The site on this bacterial ABM domain-containing protein posed a mixed chemical problem: an antibody Fv had to cover hydrophobic side chains while accommodating the acidic and basic groups beside them.

Target sequence: MSQFTNIAFIRARSGKTEVLGQQLMSLIAPSRHEPGCLAYTIHQGRDEPNEWFIHEVWRSPEDLAAHLERPYVKAFLAQLPALMDGEIDMRAFQLIDLEPA

Starting design: VH: EVQLLESGGGLVQPGGSLRLSCAASGFYFIVYTISWVRQAPGKGLEWVSSIFGAGGTTYYADSVKGRFTISRDNSKNTLYLQMNSLRAEDTAVYYCARLSRGSSSRLRVKHVWGQGTTVTVSS VL: QAVLTQPASLSASPGASASLTCTLRSGINVGDYSIYWYQQKPGSPPQYLLRYYSDSDKQQGSGVPSRFSGSKDASANAGILLISGLQSEDEADYYCMIYDDDLRVFGGGTKLTVL

Structure prediction before any mutation:
Amino acid sequence: MSQFTNIAFIRARSGKTEVLGQQLMSLIAPSRHEPGCLAYTIHQGRDEPNEWFIHEVWRSPEDLAAHLERPYVKAFLAQLPALMDGEIDMRAFQLIDLEPA
Amino acid sequence: EVQLLESGGGLVQPGGSLRLSCAASGFYFIVYTISWVRQAPGKGLEWVSSIFGAGGTTYYADSVKGRFTISRDNSKNTLYLQMNSLRAEDTAVYYCARLSRGSSSRLRVKHVWGQGTTVTVSS
Amino acid sequence: QAVLTQPASLSASPGASASLTCTLRSGINVGDYSIYWYQQKPGSPPQYLLRYYSDSDKQQGSGVPSRFSGSKDASANAGILLISGLQSEDEADYYCMIYDDDLRVFGGGTKLTVL
């Protein structure tokens, strides 16, 4: 079974770095409680602190789609035009790992 | 693959109404701003309207404010343009487009255009 | 008072270079904007070429040849699309676009003829 990994890059508008970070952090607990969520973490750029990304691992792409429809996620997405410079850059990945011996 | 497919174009009399649809696939529709852009015969591109994802924030060109309404149904991955009080100058090919906004960062953007649907406003 | 002005037409020979300009109106400064460029061939929808903000902040569209590049001329308040090594398939209409706050604004387009 291949895990579905999504990386979502989000850049804060000028002056919105901390507010965006707080809003991103509010997603962690409810996301991890979803049955399809295998991992959910928030990362801030070390060299460019206004850049953030979400590292999220789901059982399937359908579980990510269901996540995006949840009321708390919709509420977050509704705030983004005021907080974000540009658009979310979502990139999908497939886990590649060593096979057990 | 990312696809946008417009429908609902046709012939309509001045003062009439028409509703365009745009079916989206291959991306998480609710996350992205989607736009309508039109092109009158022999003319350039004109941005008409945009709607942001789950928040439903809408933007309109001055030429269509009060007459056109953009909306989206995220459960059906479908964008709509309700066009009322149509005028001859609204005659155009209407494109549904994902016009991704880049930033000063390493943002990788996808720009996607539909094939267009033709609206003709004439007596 | 068009926000973006492009010359209506431009001609160039195969193998030469074409420099397409996109001039911003007075009151706004090209240095503050990413300039987006689109190509449109007859009977087709537009296709994204590239975005240029600065030499360190730019993006080439997927599959777009490196002979297409962007720049700015600050003294002319203009974005520039350079097409080097012109080929016959480069004959098309070219549009620039900017975001004016949350609005999208297109130039009037330039018809490039390759003779």

All structures and binding outcomes here were predicted by computer, and none was measured. Numbering is sequential along each chain, and edits belong to the binder's VH or VL.

At the start, CDR-H1 lay against target Leu68, Leu77, Ile88 and Met90, while CDR-H3 followed the target from Asp85 to Arg91. Each mutant was made from the baseline, the best design so far.

## Mutant 1

VH V31I, G56D and L107S came together. Val31 had touched target Leu68, Ile88 and Met90, Leu107 had touched Asp89, and Gly56 had no steady partner. After these edits, the binder was predicted to bind tighter and became the baseline. Ile31 additionally reached target Leu77, Asp56 met Ala78, and Ser107 let go of Asp89. Fuller hydrophobic packing may have helped, though no edit was isolated.

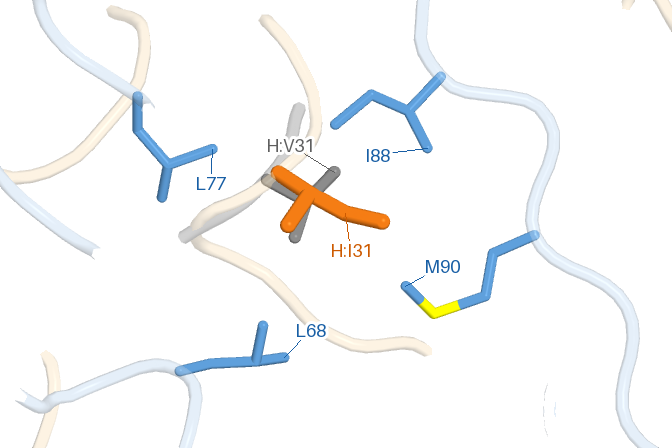
VH V31I, old side chain gray and new orange, with target Leu68, Leu77, Ile88 and Met90 in blue. Each close-up shows one of several predicted models, with close polar atoms joined by dashes; only those that persist from model to model count as bonds in the text.

## Mutant 2

VH I30W replaced an isoleucine lying against target Leu68, Lys74 and Leu77. The predicted effect on binding was strongly detrimental. No reliable complex emerged, perhaps because the indole was too bulky.

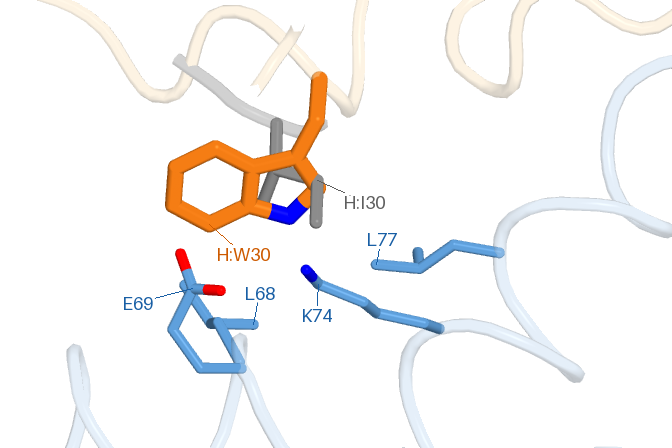
VH I30W with target Leu68, Glu69, Lys74 and Leu77.

## Mutant 3

VH I30R changed the same isoleucine, and S100H replaced a serine hydrogen-bonded to target Glu87. The pair produced much weaker predicted binding. Arg30 formed a salt bridge with target Glu69 but left Leu68 and sat near positive Lys74, while His100 only grazed Glu87. The new bridge probably could not repay the lost packing and hydrogen bond.

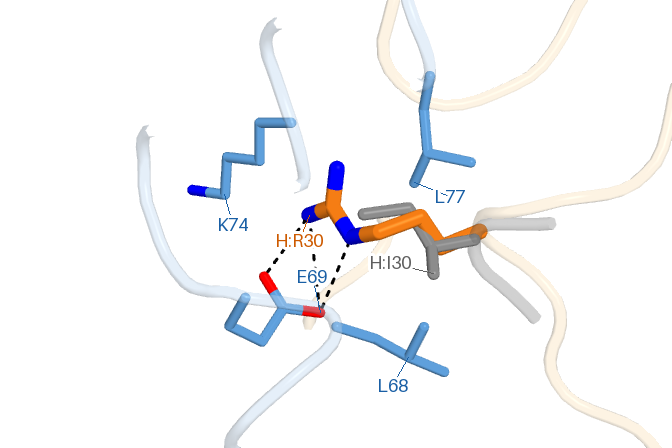
VH I30R with target Leu68, Glu69, Lys74 and Leu77.

## Mutant 4

VH Y32R replaced a tyrosine skimming target Glu87, Ile88 and Met90, and R108H an arginine beside target Arg91. Afterward, the binder was expected to bind tighter, and this became the baseline. Arg32 formed a salt bridge with Glu87 and a hydrogen bond to the Ile88 backbone, while His108 hydrogen-bonded to Arg91. Both added attraction and relieved repulsion plausibly contributed.

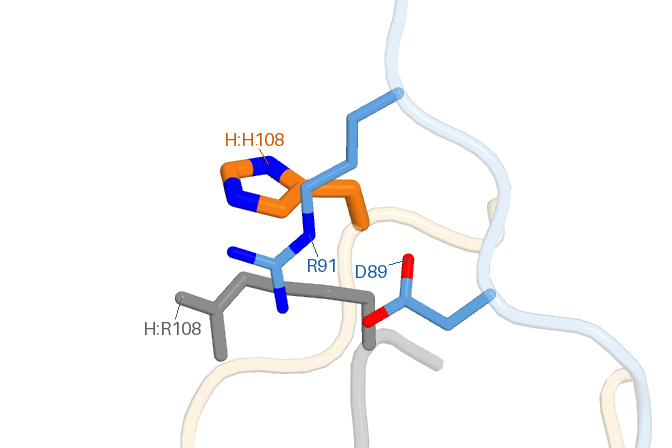
VH R108H with target Asp89 and Arg91.

## Mutant 5

VH I31F and R101H were paired. Ile31 had nestled among the target's hydrophobic residues, and Arg101 had contacted Gly86 and the Glu87 backbone, near Arg13. The modelled effect was severely detrimental. The binder could not be placed confidently; crowding by Phe31 was one possible cause.

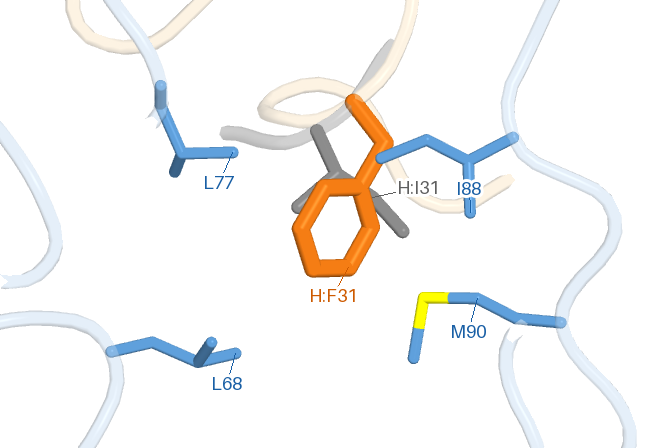
VH I31F with target Leu68, Leu77, Ile88 and Met90.

## Mutant 6

VH I31V and R32Y restored starting residues at the hydrophobic patch and target Glu87, while F52Y altered a ring touching target Leu77, Leu80 and Pro81. Together they produced far weaker computed binding. Val31 kept the same partners, but Tyr32 lost the salt bridge and backbone bond, a likely cost. Tyr52 rested on target Pro81 and Met84.

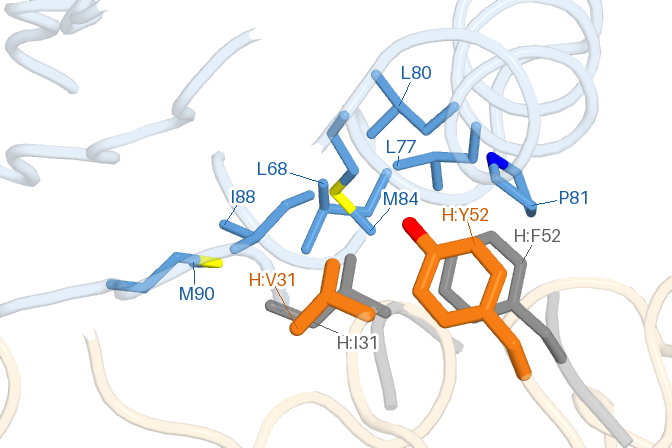
VH I31V and F52Y with target Leu68, Leu77, Leu80, Pro81, Met84, Ile88 and Met90.

## Mutant 7

VH A54K lengthened a side chain touching target Lys74. After this edit, the binder was predicted to bind more loosely. Lys54 still touched Lys74, but VH Asp56 lost target Ala78. Added bulk or neighboring positive charges may have been responsible.

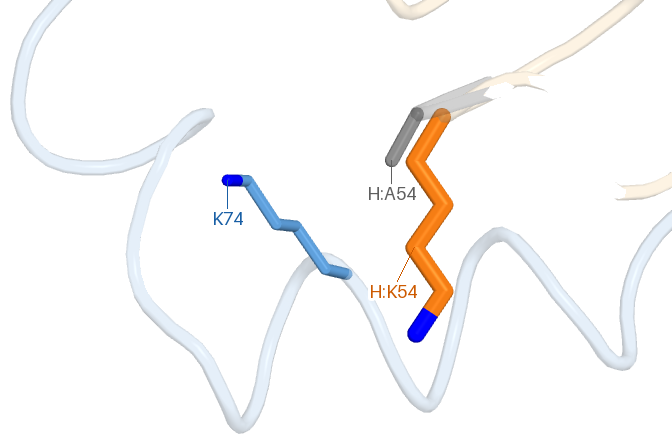
VH A54K with target Lys74.

## Mutant 8

VH Y28M, R32H and D56Y were combined. Tyr28 had covered target Leu64, Ala65, Leu68 and Met90, Arg32 had held Glu87 and Ile88, and Asp56 had touched Ala78. Their predicted effect was highly unfavorable. With no dependable structure, the loss could not be traced to particular contacts.

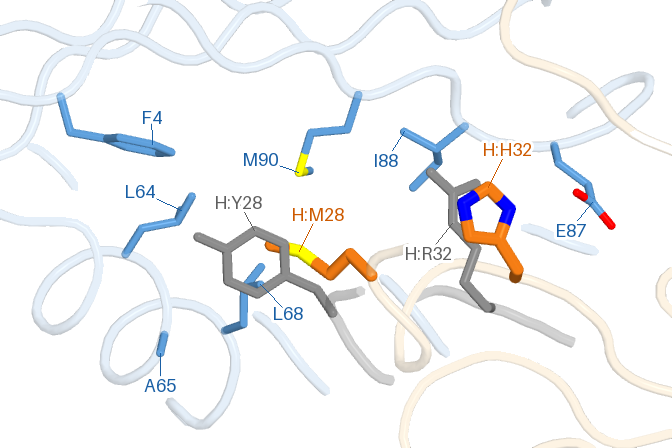
VH Y28M and R32H with target Leu64, Ala65, Leu68, Glu87, Ile88 and Met90.

## Mutant 9

VH I31Y and R32M changed the residues facing the hydrophobic patch and target Glu87, and V109Y replaced a valine against Glu87 and Asp89. They produced much weaker modelled binding and no trustworthy complex. Oversized rings or the missing positive charge could have explained it.

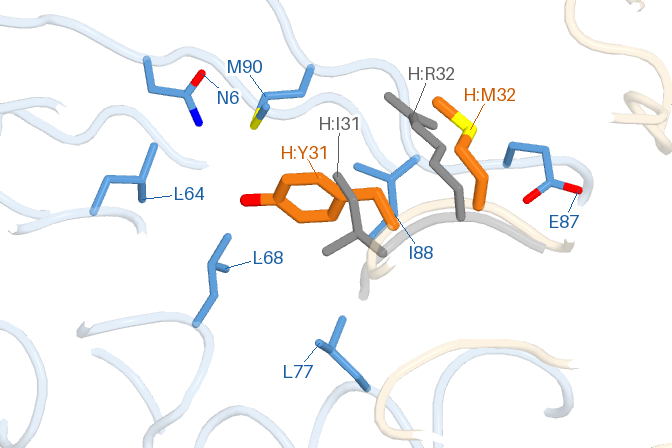
VH I31Y and R32M with target Leu68, Leu77, Glu87, Ile88 and Met90.

## Mutant 10

VH R32K exchanged the arginine holding target Glu87 and Ile88 for another cation. The binder was then expected to bind more loosely. Lys32 kept the backbone hydrogen bond but lost the salt bridge, and VH His108 lost its bond to target Arg91. Arginine's branched guanidinium apparently served both partners as lysine's amine could not.

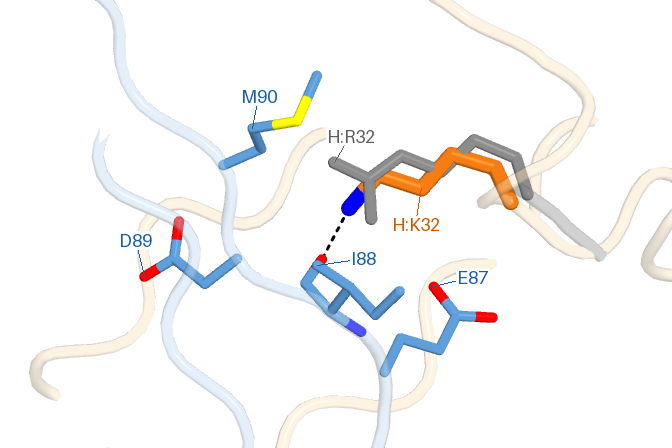
VH R32K with target Glu87, Ile88, Asp89 and Met90.

## Mutant 11

VL D102Y replaced an aspartate salt-bridged to target Arg13. The computed effect was roughly neutral, and the baseline stayed. Tyr102 found no steady partner, while VH Ser107 gained a hydrogen bond to target Asp89 and VH His108 left Arg91. The bridge seemed dispensable, or its loss was offset.

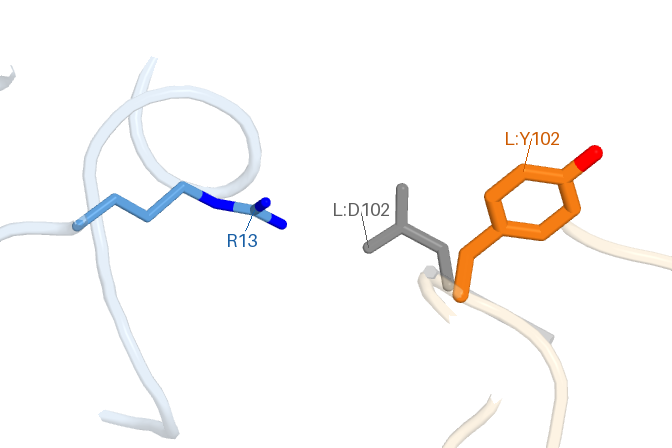
VL D102Y with target Arg13.

## Mutant 12

VH Y59A, S103Y and R106Y altered glancing contacts: Tyr59 with target Pro81, Ser103 with Arg11, Asp85 and Gly86, and Arg106 with Arg91. The result was far weaker predicted binding. Tyr103 leaned on Arg11 and Asp85, and Tyr106 made a backbone hydrogen bond with Arg91, but VH Ala59 and Thr57 both lacked contact with Pro81. That loss may have outweighed the gains.

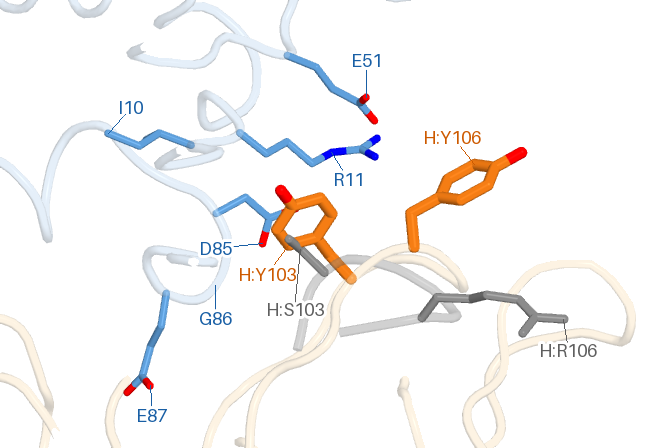
VH S103Y and R106Y with target Arg11, Glu51, Asp85 and Gly86.

## Mutant 13

VH S107R replaced a serine that brushed target Asp89. The binder was predicted to bind about as before, and the edit was not kept. Arg107 rested against Asp89 without a salt bridge, suggesting that merely approaching an opposite charge earned little.

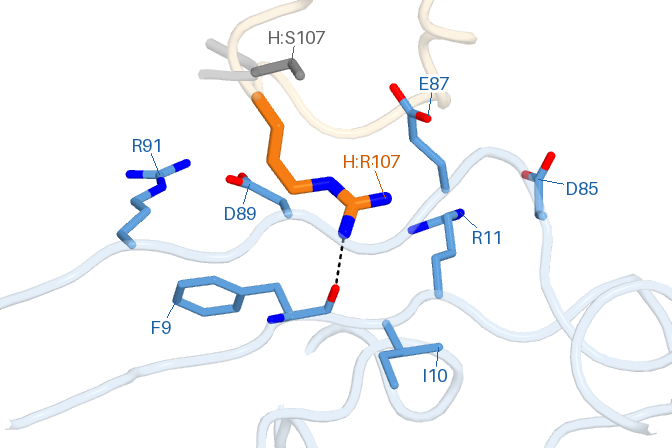
VH S107R with target Arg11, Glu87, Asp89 and Arg91.

## Mutant 14

VL Y53K changed a CDR-L2 residue with no lasting target contact. The predicted effect was favorable, making this the baseline. Lys53 had no steady partner either, and VL Asp102 lost its bridge to target Arg13. The contacts did not explain the gain.

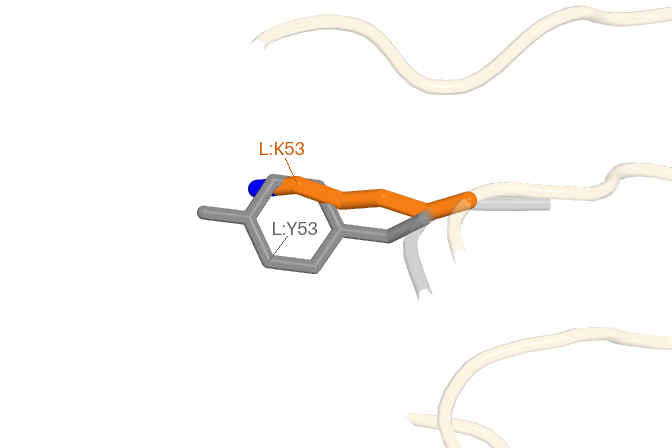
VL Y53K, with no target residue near enough to draw.

## Mutant 15

VH F52V, S103E and S107Y came together. Phe52 had covered target Leu77 and Pro81, Ser103 had touched Asp85, and Ser107 had grazed Asp89. They produced much weaker computed binding. Val52 scarcely reached Pro81, Glu103 sat against negative Asp85, and Tyr107 met Asp89. Lost packing and charge repulsion were both plausible causes.

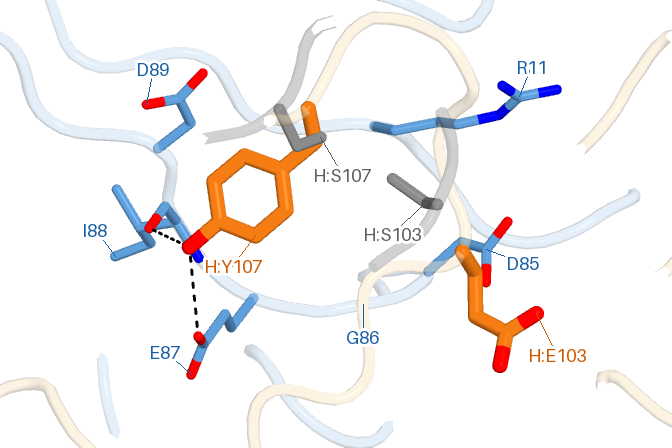
VH S107Y and S103E with target Arg11, Asp85, Glu87 and Asp89.

## Mutant 16

VH Y59F and VL D102T changed residues lightly touching target Pro81 and Arg13, respectively. Afterward, the binder was predicted to bind far more loosely. Neither new residue held a contact, and VH Ser100 lost its hydrogen bond to target Glu87. These small changes did not readily explain so large a drop.

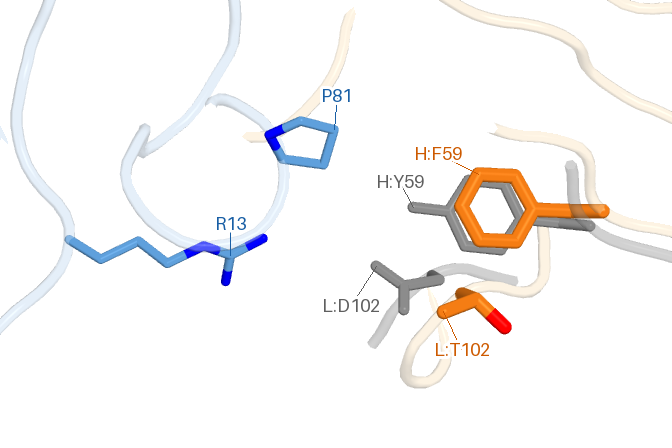
VH Y59F and VL D102T with target Arg13 and Pro81.

## What the predictions favored

Mutant 14 was the best overall, with far better predicted binding than the start. It carried VH V31I, Y32R, G56D, L107S and R108H, plus VL Y53K.

Final design: VH: EVQLLESGGGLVQPGGSLRLSCAASGFYFIIRTISWVRQAPGKGLEWVSSIFGAGDTTYYADSVKGRFTISRDNSKNTLYLQMNSLRAEDTAVYYCARLSRGSSSRSHVKHVWGQGTTVTVSS VL: QAVLTQPASLSASPGASASLTCTLRSGINVGDYSIYWYQQKPGSPPQYLLRYKSDSDKQQGSGVPSRFSGSKDASANAGILLISGLQSEDEADYYCMIYDDDLRVFGGGTKLTVL

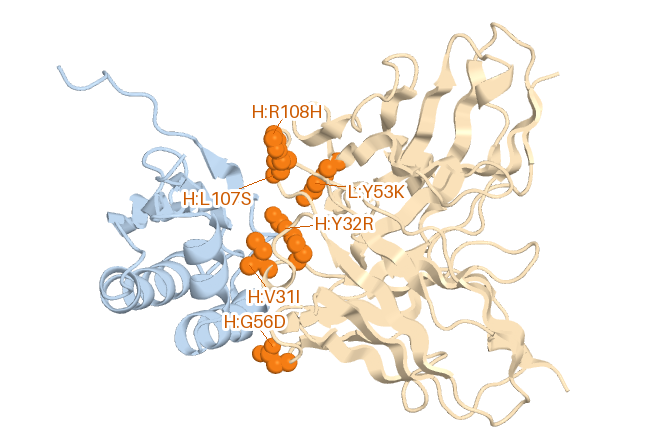
The final complex, target pale blue and binder pale orange, with side chains differing from the start as orange spheres.

The predictions favored a hydrophobic center built from VH: aromatic Tyr28 and aliphatic Ile30 and Ile31 over target Leu68, Leu77, Ile88 and Met90, with Phe52 against Leu77 and Pro81. Beside it, they preferred arginine at VH 32, engaging both target Glu87 and the Ile88 backbone; even lysine fell short. Small VH residues suited the charged rim, with Ala54 by target Lys74, Ser100 bonded to Glu87, and Ser103 by Asp85. VH 107 and VL 102 each tolerated a lone edit, and lysine was favored at VL 53 for unclear reasons.

The predictions argued against tryptophan at VH 30 and lysine at VH 54. Less certainly, because those edits came in groups, they also disfavored arginine at VH 30, aromatic rings at VH 31, an acid facing target Asp85, and replacing VH Phe52 or Tyr59.